# Nanobody substitutions against a putative Xanthomonadales endonuclease

Target, a putative endonuclease from Xanthomonadales (possibly one domain of it): MTISTQPAAAHTTKPLKSWCVYLIECRNGSYYAGITNRLDARYAAHVAGRGARYTRANPPLRLLGFRSFPDRSSASRAEWQIKQLPREKKLQFLES

Starting nanobody (VHH): QVQLVESGGGLVQAGGSLRLSCVVSGSISDYDFIGWYRQAPGKQRELVAAITSVGNRNYVDSVKGRFTISKDNAKKTVYLQMNSLKPEDTADYFCNLNLFRGRGLNVWGQGTQVTVSS

Here is the predicted structure of the unmutated complex.
């Protein structure tokens, strides 16, 4: 039977307490990293110019990837780590 | 317009393997990612694995090393290879396609049941 009756069929999906680090490629070629427990809502906010000052000035081009973590503190540590990596290593960080 | 059809579910013993398929049909020119989600009875749906349009692959920790997401662009199909299955993997598995830009696109398939017996 269809799953369209699930809350996820609308933007109202309530994620469990898992968090992720995500990476956005901006139109100016730069990468923007952040964390969220609502990737769909957070990325949409960036696209709409409501996500961050940086992505308002440098609009998102595409979502490059994300990596899940069990809580906000572990995601925050991972965010700090990805920001320290060279550009070419950032995507590799998210795959594991 | 855009439709996702899952297949490959079934009943399997613990330690076994299954391969899920998600066929994408309809007119699609762009997406951000295609993901596999699962929902066990009485639980919230959770992301299991995702592949972005540029090929970046992501997994929840509980399946890492056992599950592999892949895609075949020519067949417009995304796969989830599930090895070393455990009873805790029992769930309905759903394919999801997301595009967050423009008017957006958030499409779900009907699901395919995976039951892992001990």
């Amino acid at each position: 039977m269809t799953i369209s009756t699930q809350p996820a069929a609308a933007h109202t999906t309530k994620p469990l307490k898992s968090w992720c680090v995500y990476l956005i490629e901006c139109r100016n070629g730069s990468y923007y990293a952040g964390i969220t427990n609502r990737l769909d809502a957070r990325y949409a906010a960036h696209v709409a110019g409501r996500g961050a000052r940086y992505t308002r000035a440098n609009p998102p081009l595409r979502l490059l990837g994300f990596r899940s973590f069990p809580d906000r503190s572990s995601a925050s540590r991972a965010e700090w780590q990805i920001k320290q990596l060279p550009r070419e290593k950032k995507l590799q960080f998210l795959e594991s | 317009q855009v439709q996702l059809v899952e297949s490959g579910g079934g009943l399997v013993q613990a330690g076994g393997s299954l391969r899920l398929s998600c066929v994408v049909s309809g007119s699609i020119s762009d997406y951000d990612f295609i993901g596999w989600y699962r929902q066990a009875p009485g639980k919230q749906r959770e992301l299991v694995a995702a592949i972005t349009s540029v090929g970046n692959r992501n997994y929840v920790d509980s399946v890492k090393g056992r599950f592999t997401i892949s895609k075949d662009n020519a067949k417009k199909t995304v796969y989830l290879q599930m090895n070393s299955l455990k009873p805790e993997d029992t769930a309905d598995y759903f394919c999801n396609l997301n595009l967050f830009r423009g008017r957006g696109l958030n499409v779900w398939g009907q699901g395919t049941q995976v039951t892992v017996s001990s």

The site combined a strand, target Leu61 to Phe66, with a neighbouring helix carrying Asp40, Tyr43 and Val47. The binder's CDR2 lay along the strand, and its CDR3 reached the helix. Numbering is sequential along each chain, not by an antibody scheme.

All structures were modelled, and all binding effects were computed from those models rather than measured. Each variant was built on and compared with the template, the best design up to that point.

## Phe33Trp and Asn98Arg

Binder Phe33 in CDR1 only grazed target Leu63, and Asn98 in CDR3 had no stable partner. With tryptophan and arginine there, the modelled interface improved greatly, and this variant became the template. In a shifted pose, Trp33 lay against target Leu39, Asp40 and Leu63, while Arg98 formed a salt bridge with Asp40. The larger ring and the complementary charge plausibly both contributed.

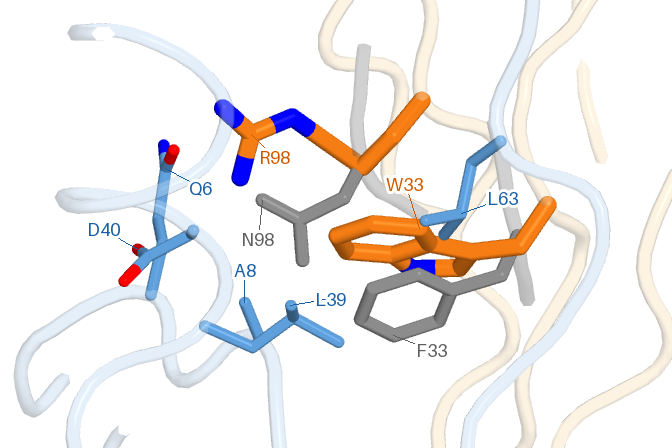
Phe33Trp and Asn98Arg near target Leu39, Asp40 and Leu63, with old side chains gray, new ones orange and target residues blue. These views use one predicted model apiece and draw its polar contacts as dashes; the text follows the consensus of the predictions, so the two can differ.

## Asp32Glu and Arg98Lys

Both substitutions conserved charge. Binder Asp32 had hydrogen-bonded to target Tyr43 and the Leu63 backbone, while Arg98 paired with Asp40. The predicted effect was negative. Glu32 kept Tyr43 but lost the backbone bond, and Lys98 touched Asp40 without a salt bridge, suggesting that geometry mattered as well as charge.

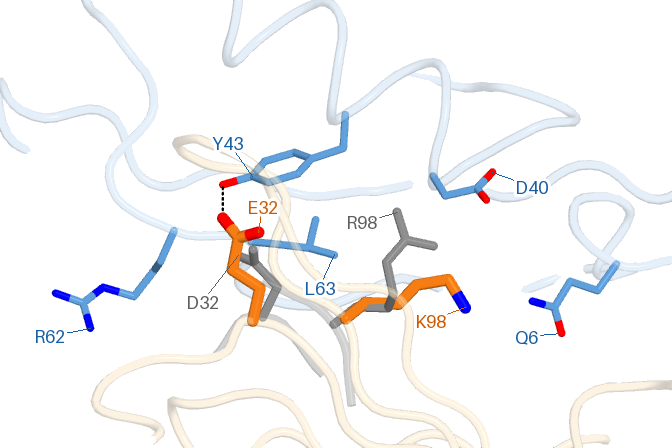
Asp32Glu and Arg98Lys beside target Asp40, Tyr43 and Leu63.

## Asn56Tyr and Arg57His

In CDR2, Asn56 touched target Gly65 and Leu91 and hydrogen-bonded to Glu95 and the Phe66 backbone. Binder Arg57 held Glu95 through a salt bridge and a backbone hydrogen bond. The modelled interface deteriorated sharply. Tyr56 rested on Leu91 and Glu95 without those hydrogen bonds, and His57 had no lasting contact. The bulky tyrosine may have pushed the loop off the strand.

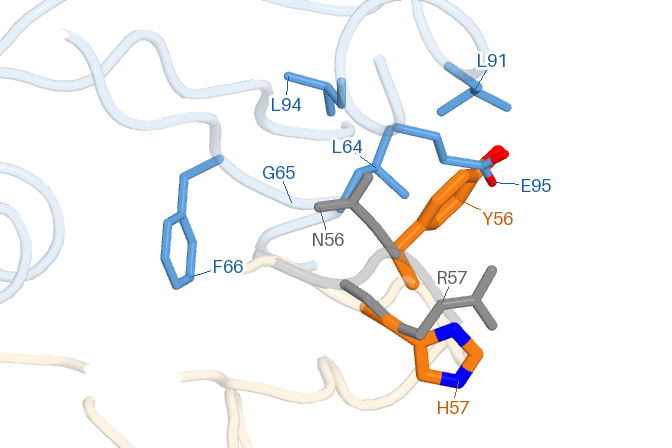
Asn56Tyr and Arg57His near target Gly65, Phe66, Leu91 and Glu95.

## Asp32Thr and Arg57Tyr

This variant replaced binder Asp32, bonded to target Tyr43 and Leu63, and Arg57, the partner of Glu95. It was far less likely to bind, by the model. No reliable pose emerged, so disruption of these polar anchors was only a possible explanation.

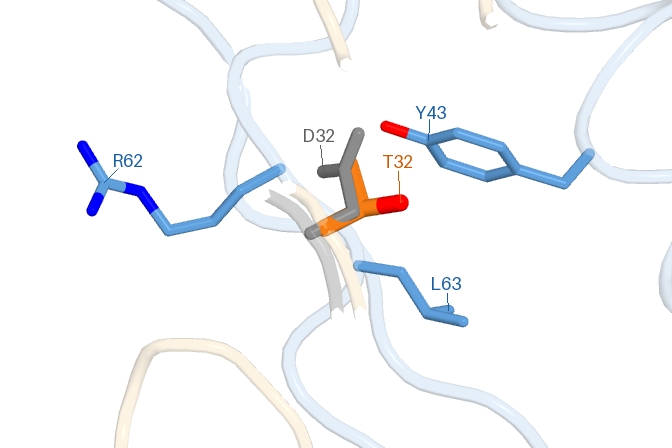
Asp32Thr beside target Tyr43, Arg62 and Leu63.

## Asn56His and Arg98Gln

Binder Asn56 had bonded to target Phe66 and Glu95, and Arg98 to Asp40. The pair of substitutions was expected to hurt. His56 touched target Gly65, Leu91, Leu94 and Glu95 without hydrogen bonding, and neutral Gln98 found no partner. Binder Asp32 also lost its backbone bond, so the added packing apparently did not offset the polar losses.

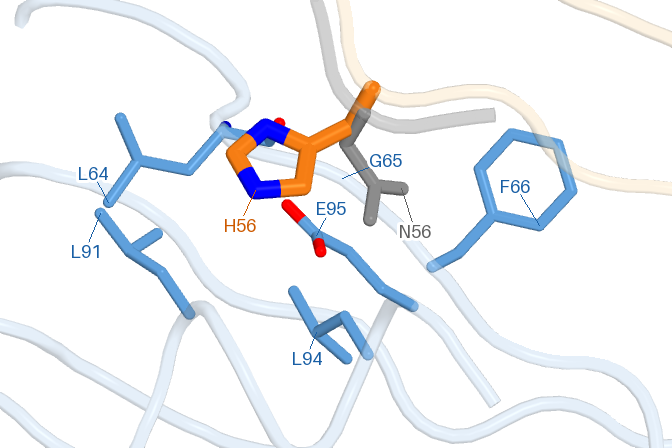
Asn56His among target Gly65, Leu91, Leu94 and Glu95.

## Trp33Phe and Arg101Met

Binder Trp33, which covered target Leu39, Asp40 and Leu63, reverted to phenylalanine. Methionine replaced CDR3 Arg101, which touched target Val47 and Leu61 and bonded to the Leu61 backbone. The modelled interface deteriorated. Phe33 met target Ile3 instead, and Met101 lay against Val47 and Pro60, its side chain unable to donate a hydrogen bond. Either loss could have been responsible.

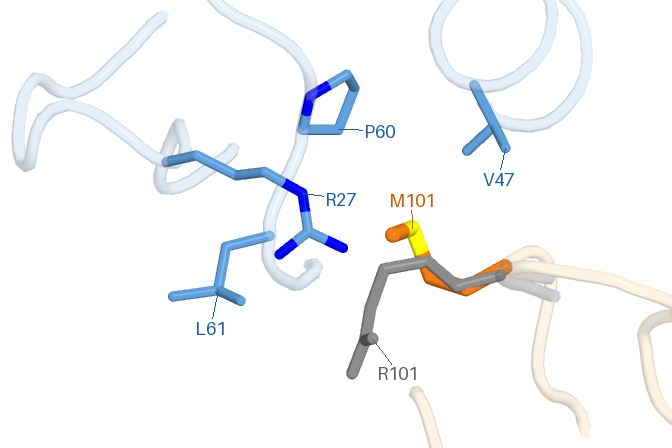
Arg101Met near target Val47, Pro60 and Leu61.

## Trp33Leu and Arg98Leu

Leucines replaced binder Trp33 and Arg98, both in contact with target Asp40. The variant was less likely to bind, by the model. Leu33 moved to target Phe66, and Leu98 only brushed Ile3. Aliphatic side chains seemed a poor match for this partly charged patch.

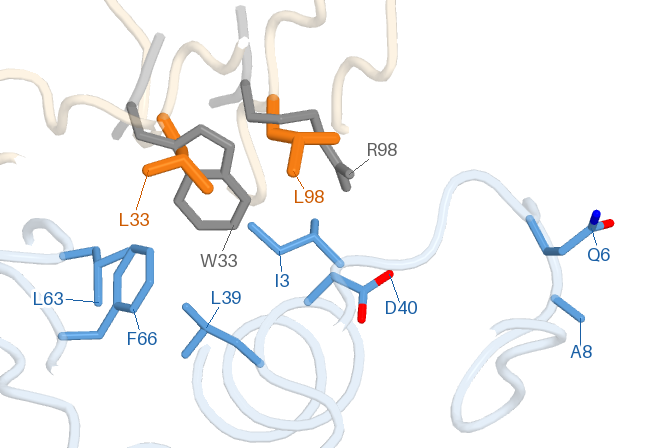
Trp33Leu and Arg98Leu with target Ile3, Asp40, Leu63 and Phe66.

## Thr52Pro and Asn58Asp

In CDR2, Thr52 hydrogen-bonded to the target Leu64 backbone, and Asn58 to the Phe66 backbone and Ser68. The predicted effect was strongly negative, and the binder could not be placed with confidence. Neither new side chain can donate a hydrogen bond, which may have loosened the hold on the strand.

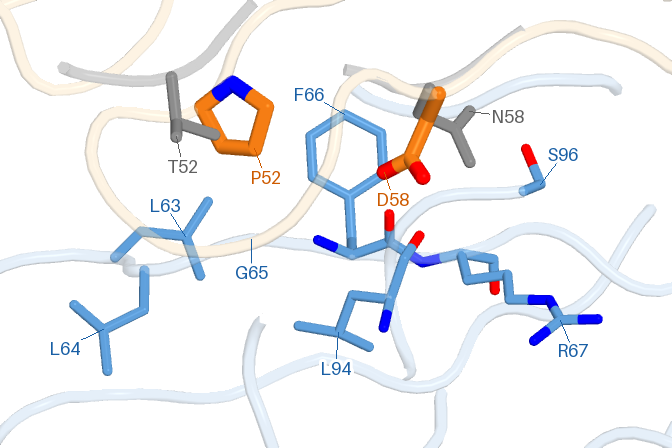
Thr52Pro and Asn58Asp, laid onto the earlier pose, near target Leu64, Gly65 and Phe66.

## Asp32Tyr and Val54Phe

Aromatic rings replaced binder Asp32, at target Tyr43 and Leu63, and CDR2 Val54, which rested on Leu64. The substitutions were expected to hurt badly. Crowding was a plausible cause, but there was no dependable pose to check it against.

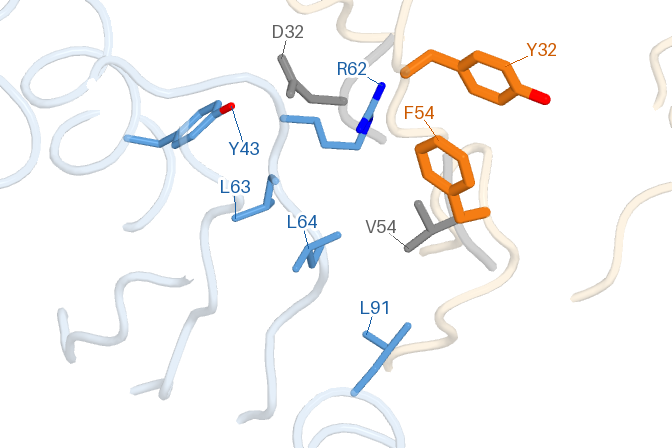
Asp32Tyr and Val54Phe, laid onto the earlier pose, near target Tyr43, Leu63 and Leu64.

## Asn56Pro and Tyr59Arg

Binder Asn56 bridged target Phe66 and Glu95, whereas Tyr59 only skimmed Ser68. With proline and arginine in their places, the variant was much less likely to bind, by the model. Its pose was uncertain, perhaps because proline distorted CDR2.

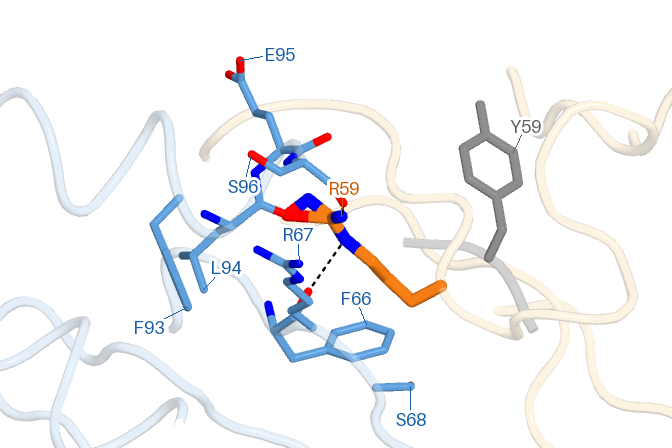
Tyr59Arg near target Phe66, Ser68 and Glu95.

## Val54Arg and Phe100Trp

Binder Val54 sat on target Leu64, and CDR3 Phe100 on the helix at Asp40, Tyr43 and Ala44. The modelled interface deteriorated markedly. Trp100 kept the helix contacts, but Arg54 left Leu64 for target Arg62, which binder Arg101 also approached. Binder Asp32 lost Tyr43. Repulsion among the arginines was a likely culprit.

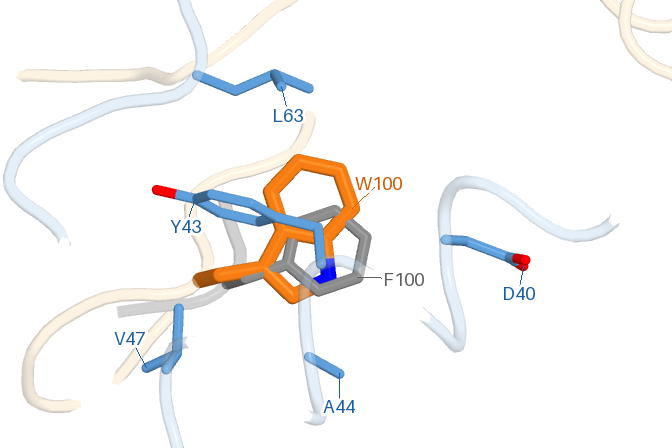
Phe100Trp against target Asp40, Tyr43 and Ala44.

## Ser53Tyr and Phe100Ser

Binder Ser53 in CDR2 was in marginal contact with target Arg62, while Phe100 covered the helix. The predicted effect was negative. Tyr53 added nothing, Ser100 lost the helix, and binder Asp32 and Arg101 gave up their bonds to the target backbone. The ring at 100 had probably steadied these nearby contacts.

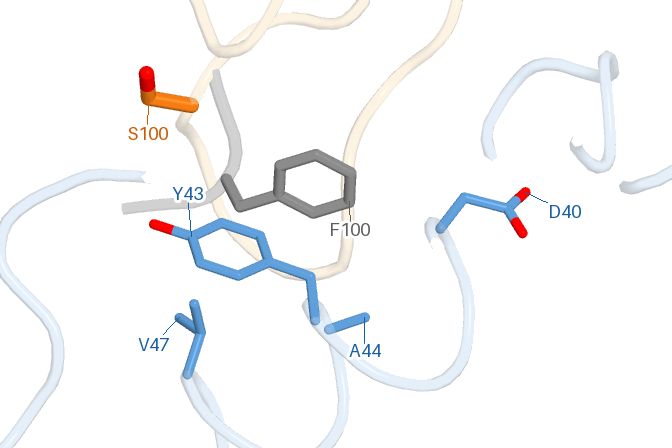
Phe100Ser opposite target Asp40, Tyr43 and Ala44.

## Arg57His and Asn58Trp

Binder Arg57 had paired with target Glu95, and Asn58 had bonded to Phe66 and Ser68. The variant was far more likely to bind, by the model, and became the template.

Trp58 lay against target Leu16 and Phe66 and kept a hydrogen bond to Ser68. His57 hydrogen-bonded to Glu95 through both backbone and side chain. As the pose shifted, binder Leu47 and Ala50 drew back from Phe66, while framework Gln44, Arg45 and Glu46 met target Lys14. Since His57 had made no stable contact alongside Tyr56, its fit seemed to depend on its neighbours, with the indole at 58 perhaps settling the loop.

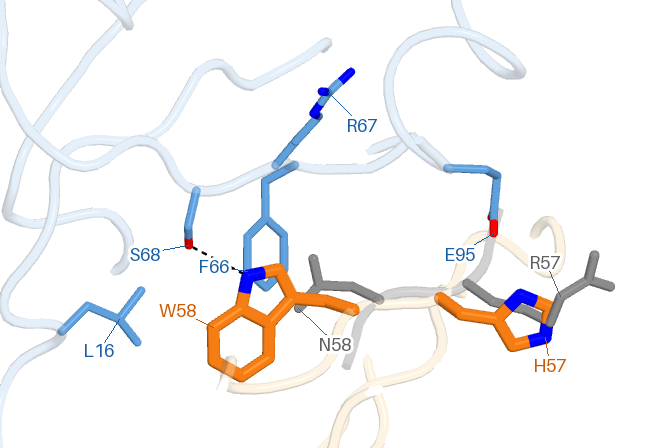
Arg57His and Asn58Trp near target Leu16, Phe66, Ser68 and Glu95.

## Asn56Asp and Arg101Tyr

In the new template, binder Asn56 touched target Gly65 and bonded to Glu95, and Arg101 bonded to the Leu61 backbone. The predicted effect was strongly negative, leaving no trustworthy pose. Aspartate may have been repelled by Glu95, and tyrosine may have missed the backbone bond.

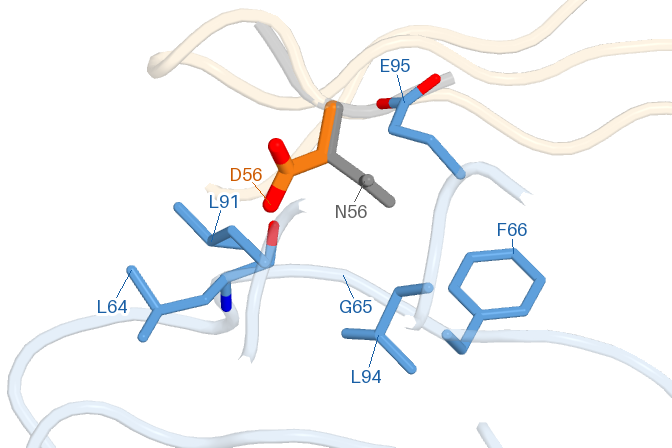
Asn56Asp, laid onto the earlier pose, near target Gly65 and Glu95.

## Asp32Ser and Ser53Thr

Binder Asp32 still linked target Tyr43 and Leu63, and Ser53 hardly reached Arg62. These small substitutions were expected to hurt severely, and no pose was well defined. Every variant lacking Asp32 had fared worse, which pointed to that residue, although it was never changed alone.

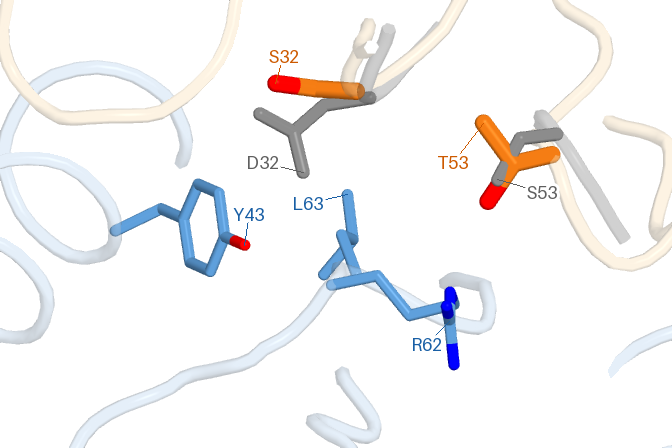
Asp32Ser and Ser53Thr, laid onto the earlier pose, near target Tyr43, Arg62 and Leu63.

## Thr52Asn and Ser53Glu

Binder Thr52 lay against target Leu64 and bonded to its backbone, next to Ser53 at the edge of Arg62. The modelled interface deteriorated greatly. The binder adopted a different pose, with Asn52 bonded to the backbone of target Lys17 and Glu53 forming a salt bridge with its side chain. These contacts apparently could not replace the hold on the strand.

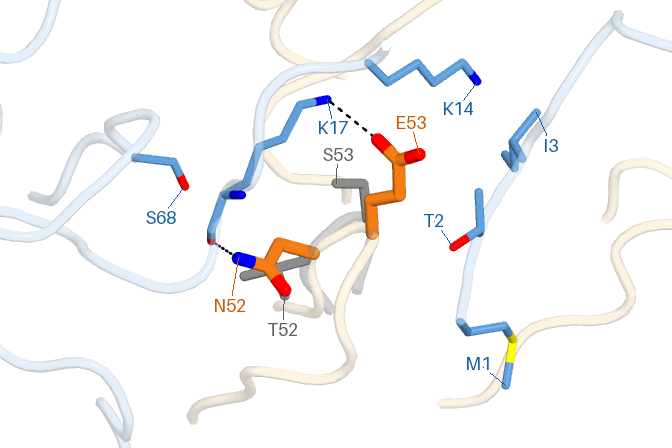
Thr52Asn and Ser53Glu near target Lys14 and Lys17, with the old binder laid onto the new pose.

## Ala50Pro and Thr52Ser

Binder Ala50 in CDR2 only brushed target Phe66, and Thr52 held Leu64. Binding became much less likely, by the model. Pro50 reached Phe66 and Ser52 kept the backbone bond, but both Ser52 and binder Val54 lost their packing against Leu64. The missing threonine methyl or strain from proline could explain this.

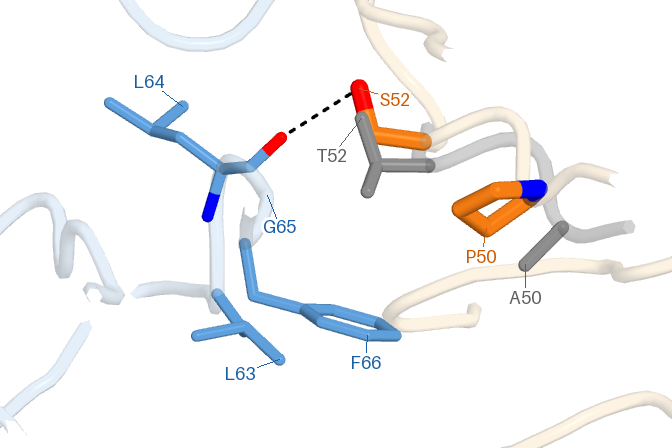
Ala50Pro and Thr52Ser along target Leu64, Gly65 and Phe66.

## Asn56Val and Phe100Trp

Binder Asn56 contacted target Gly65 and Glu95, and Phe100 covered Asp40, Tyr43 and Ala44. The predicted effect was positive, and both substitutions entered the template. Val56 gave up the Glu95 hydrogen bond and nestled against target Leu64, Gly65 and Leu91, where a compact nonpolar side chain probably fitted well. Binder Trp33 traded Asp40 for Phe66. Trp100 kept the same partners as phenylalanine, so its own contribution was unclear, but its presence here further implicated Arg54 in the earlier loss.

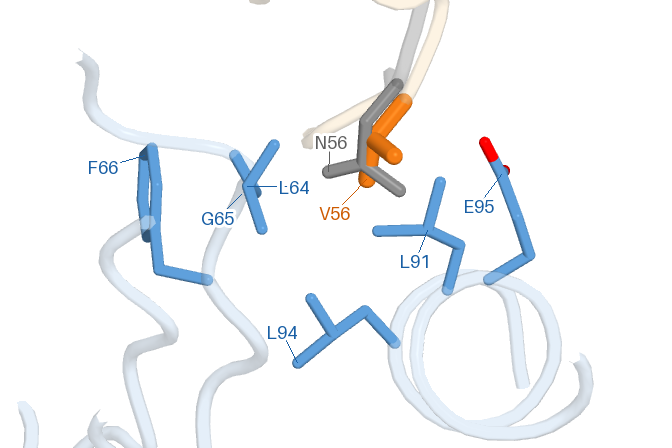
Asn56Val beside target Leu64, Gly65 and Leu91.

## Gly55Ala and Asn106Ser

Binder Gly55 in CDR2 lay just within reach of target Glu95, and CDR3 Asn106 had no regular partner. The substitutions were expected to hurt greatly, and no convincing pose was found. The contacts did not explain this, though the CDR2 turn may have needed glycine's flexibility.

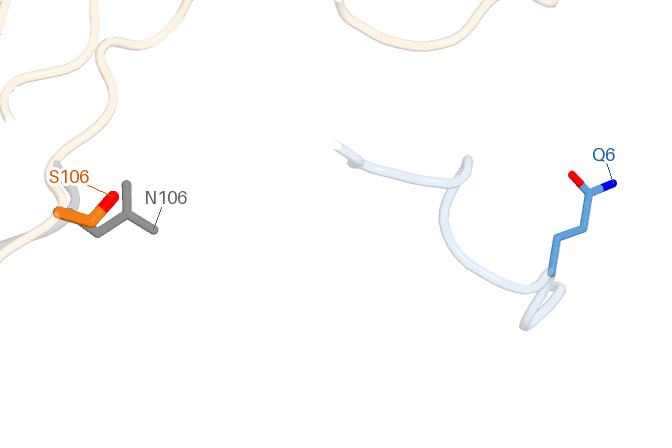
Asn106Ser near target Gln6.

## The final design and the target's preferences

The best design carried Phe33Trp, Asn56Val, Arg57His, Asn58Trp, Asn98Arg and Phe100Trp. Its interface was confidently modelled, and it was far more likely to bind than the start, by the model.

Final sequence: QVQLVESGGGLVQAGGSLRLSCVVSGSISDYDWIGWYRQAPGKQRELVAAITSVGVHWYVDSVKGRFTISKDNAKKTVYLQMNSLKPEDTADYFCNLRLWRGRGLNVWGQGTQVTVSS

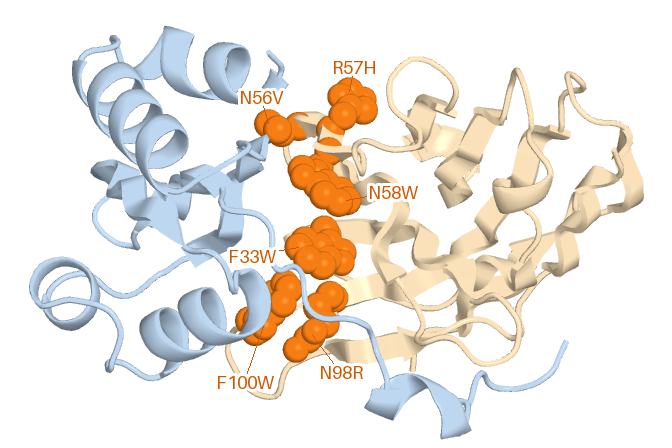
The final complex, with the target pale blue, the binder pale orange and side chains that differ from the start as orange spheres.

Substitutions came in pairs, so each positional preference remained an inference. At the target helix, the predictions favored binder Arg98 opposite Asp40, an aromatic ring at 100 over Tyr43 and Ala44, and Asp32 linking Tyr43 to the Leu63 backbone.

Along the strand, they favored hydrogen bonds to the target backbone from binder Thr52 and Arg101, with compact valines at 54 and 56 around target Leu64. Tryptophans at 33 and 58 covered target Leu63, Phe66 and Leu16, and His57, alongside Trp58, engaged Glu95.

The predictions disfavored variants with proline in CDR2, a ring or an acid at 56, or added positive charge near target Arg62. Even conservative replacements of binder Asp32, Thr52, Gly55 and Arg98 appeared only in variants that fared worse, so the modelling supported keeping those residues.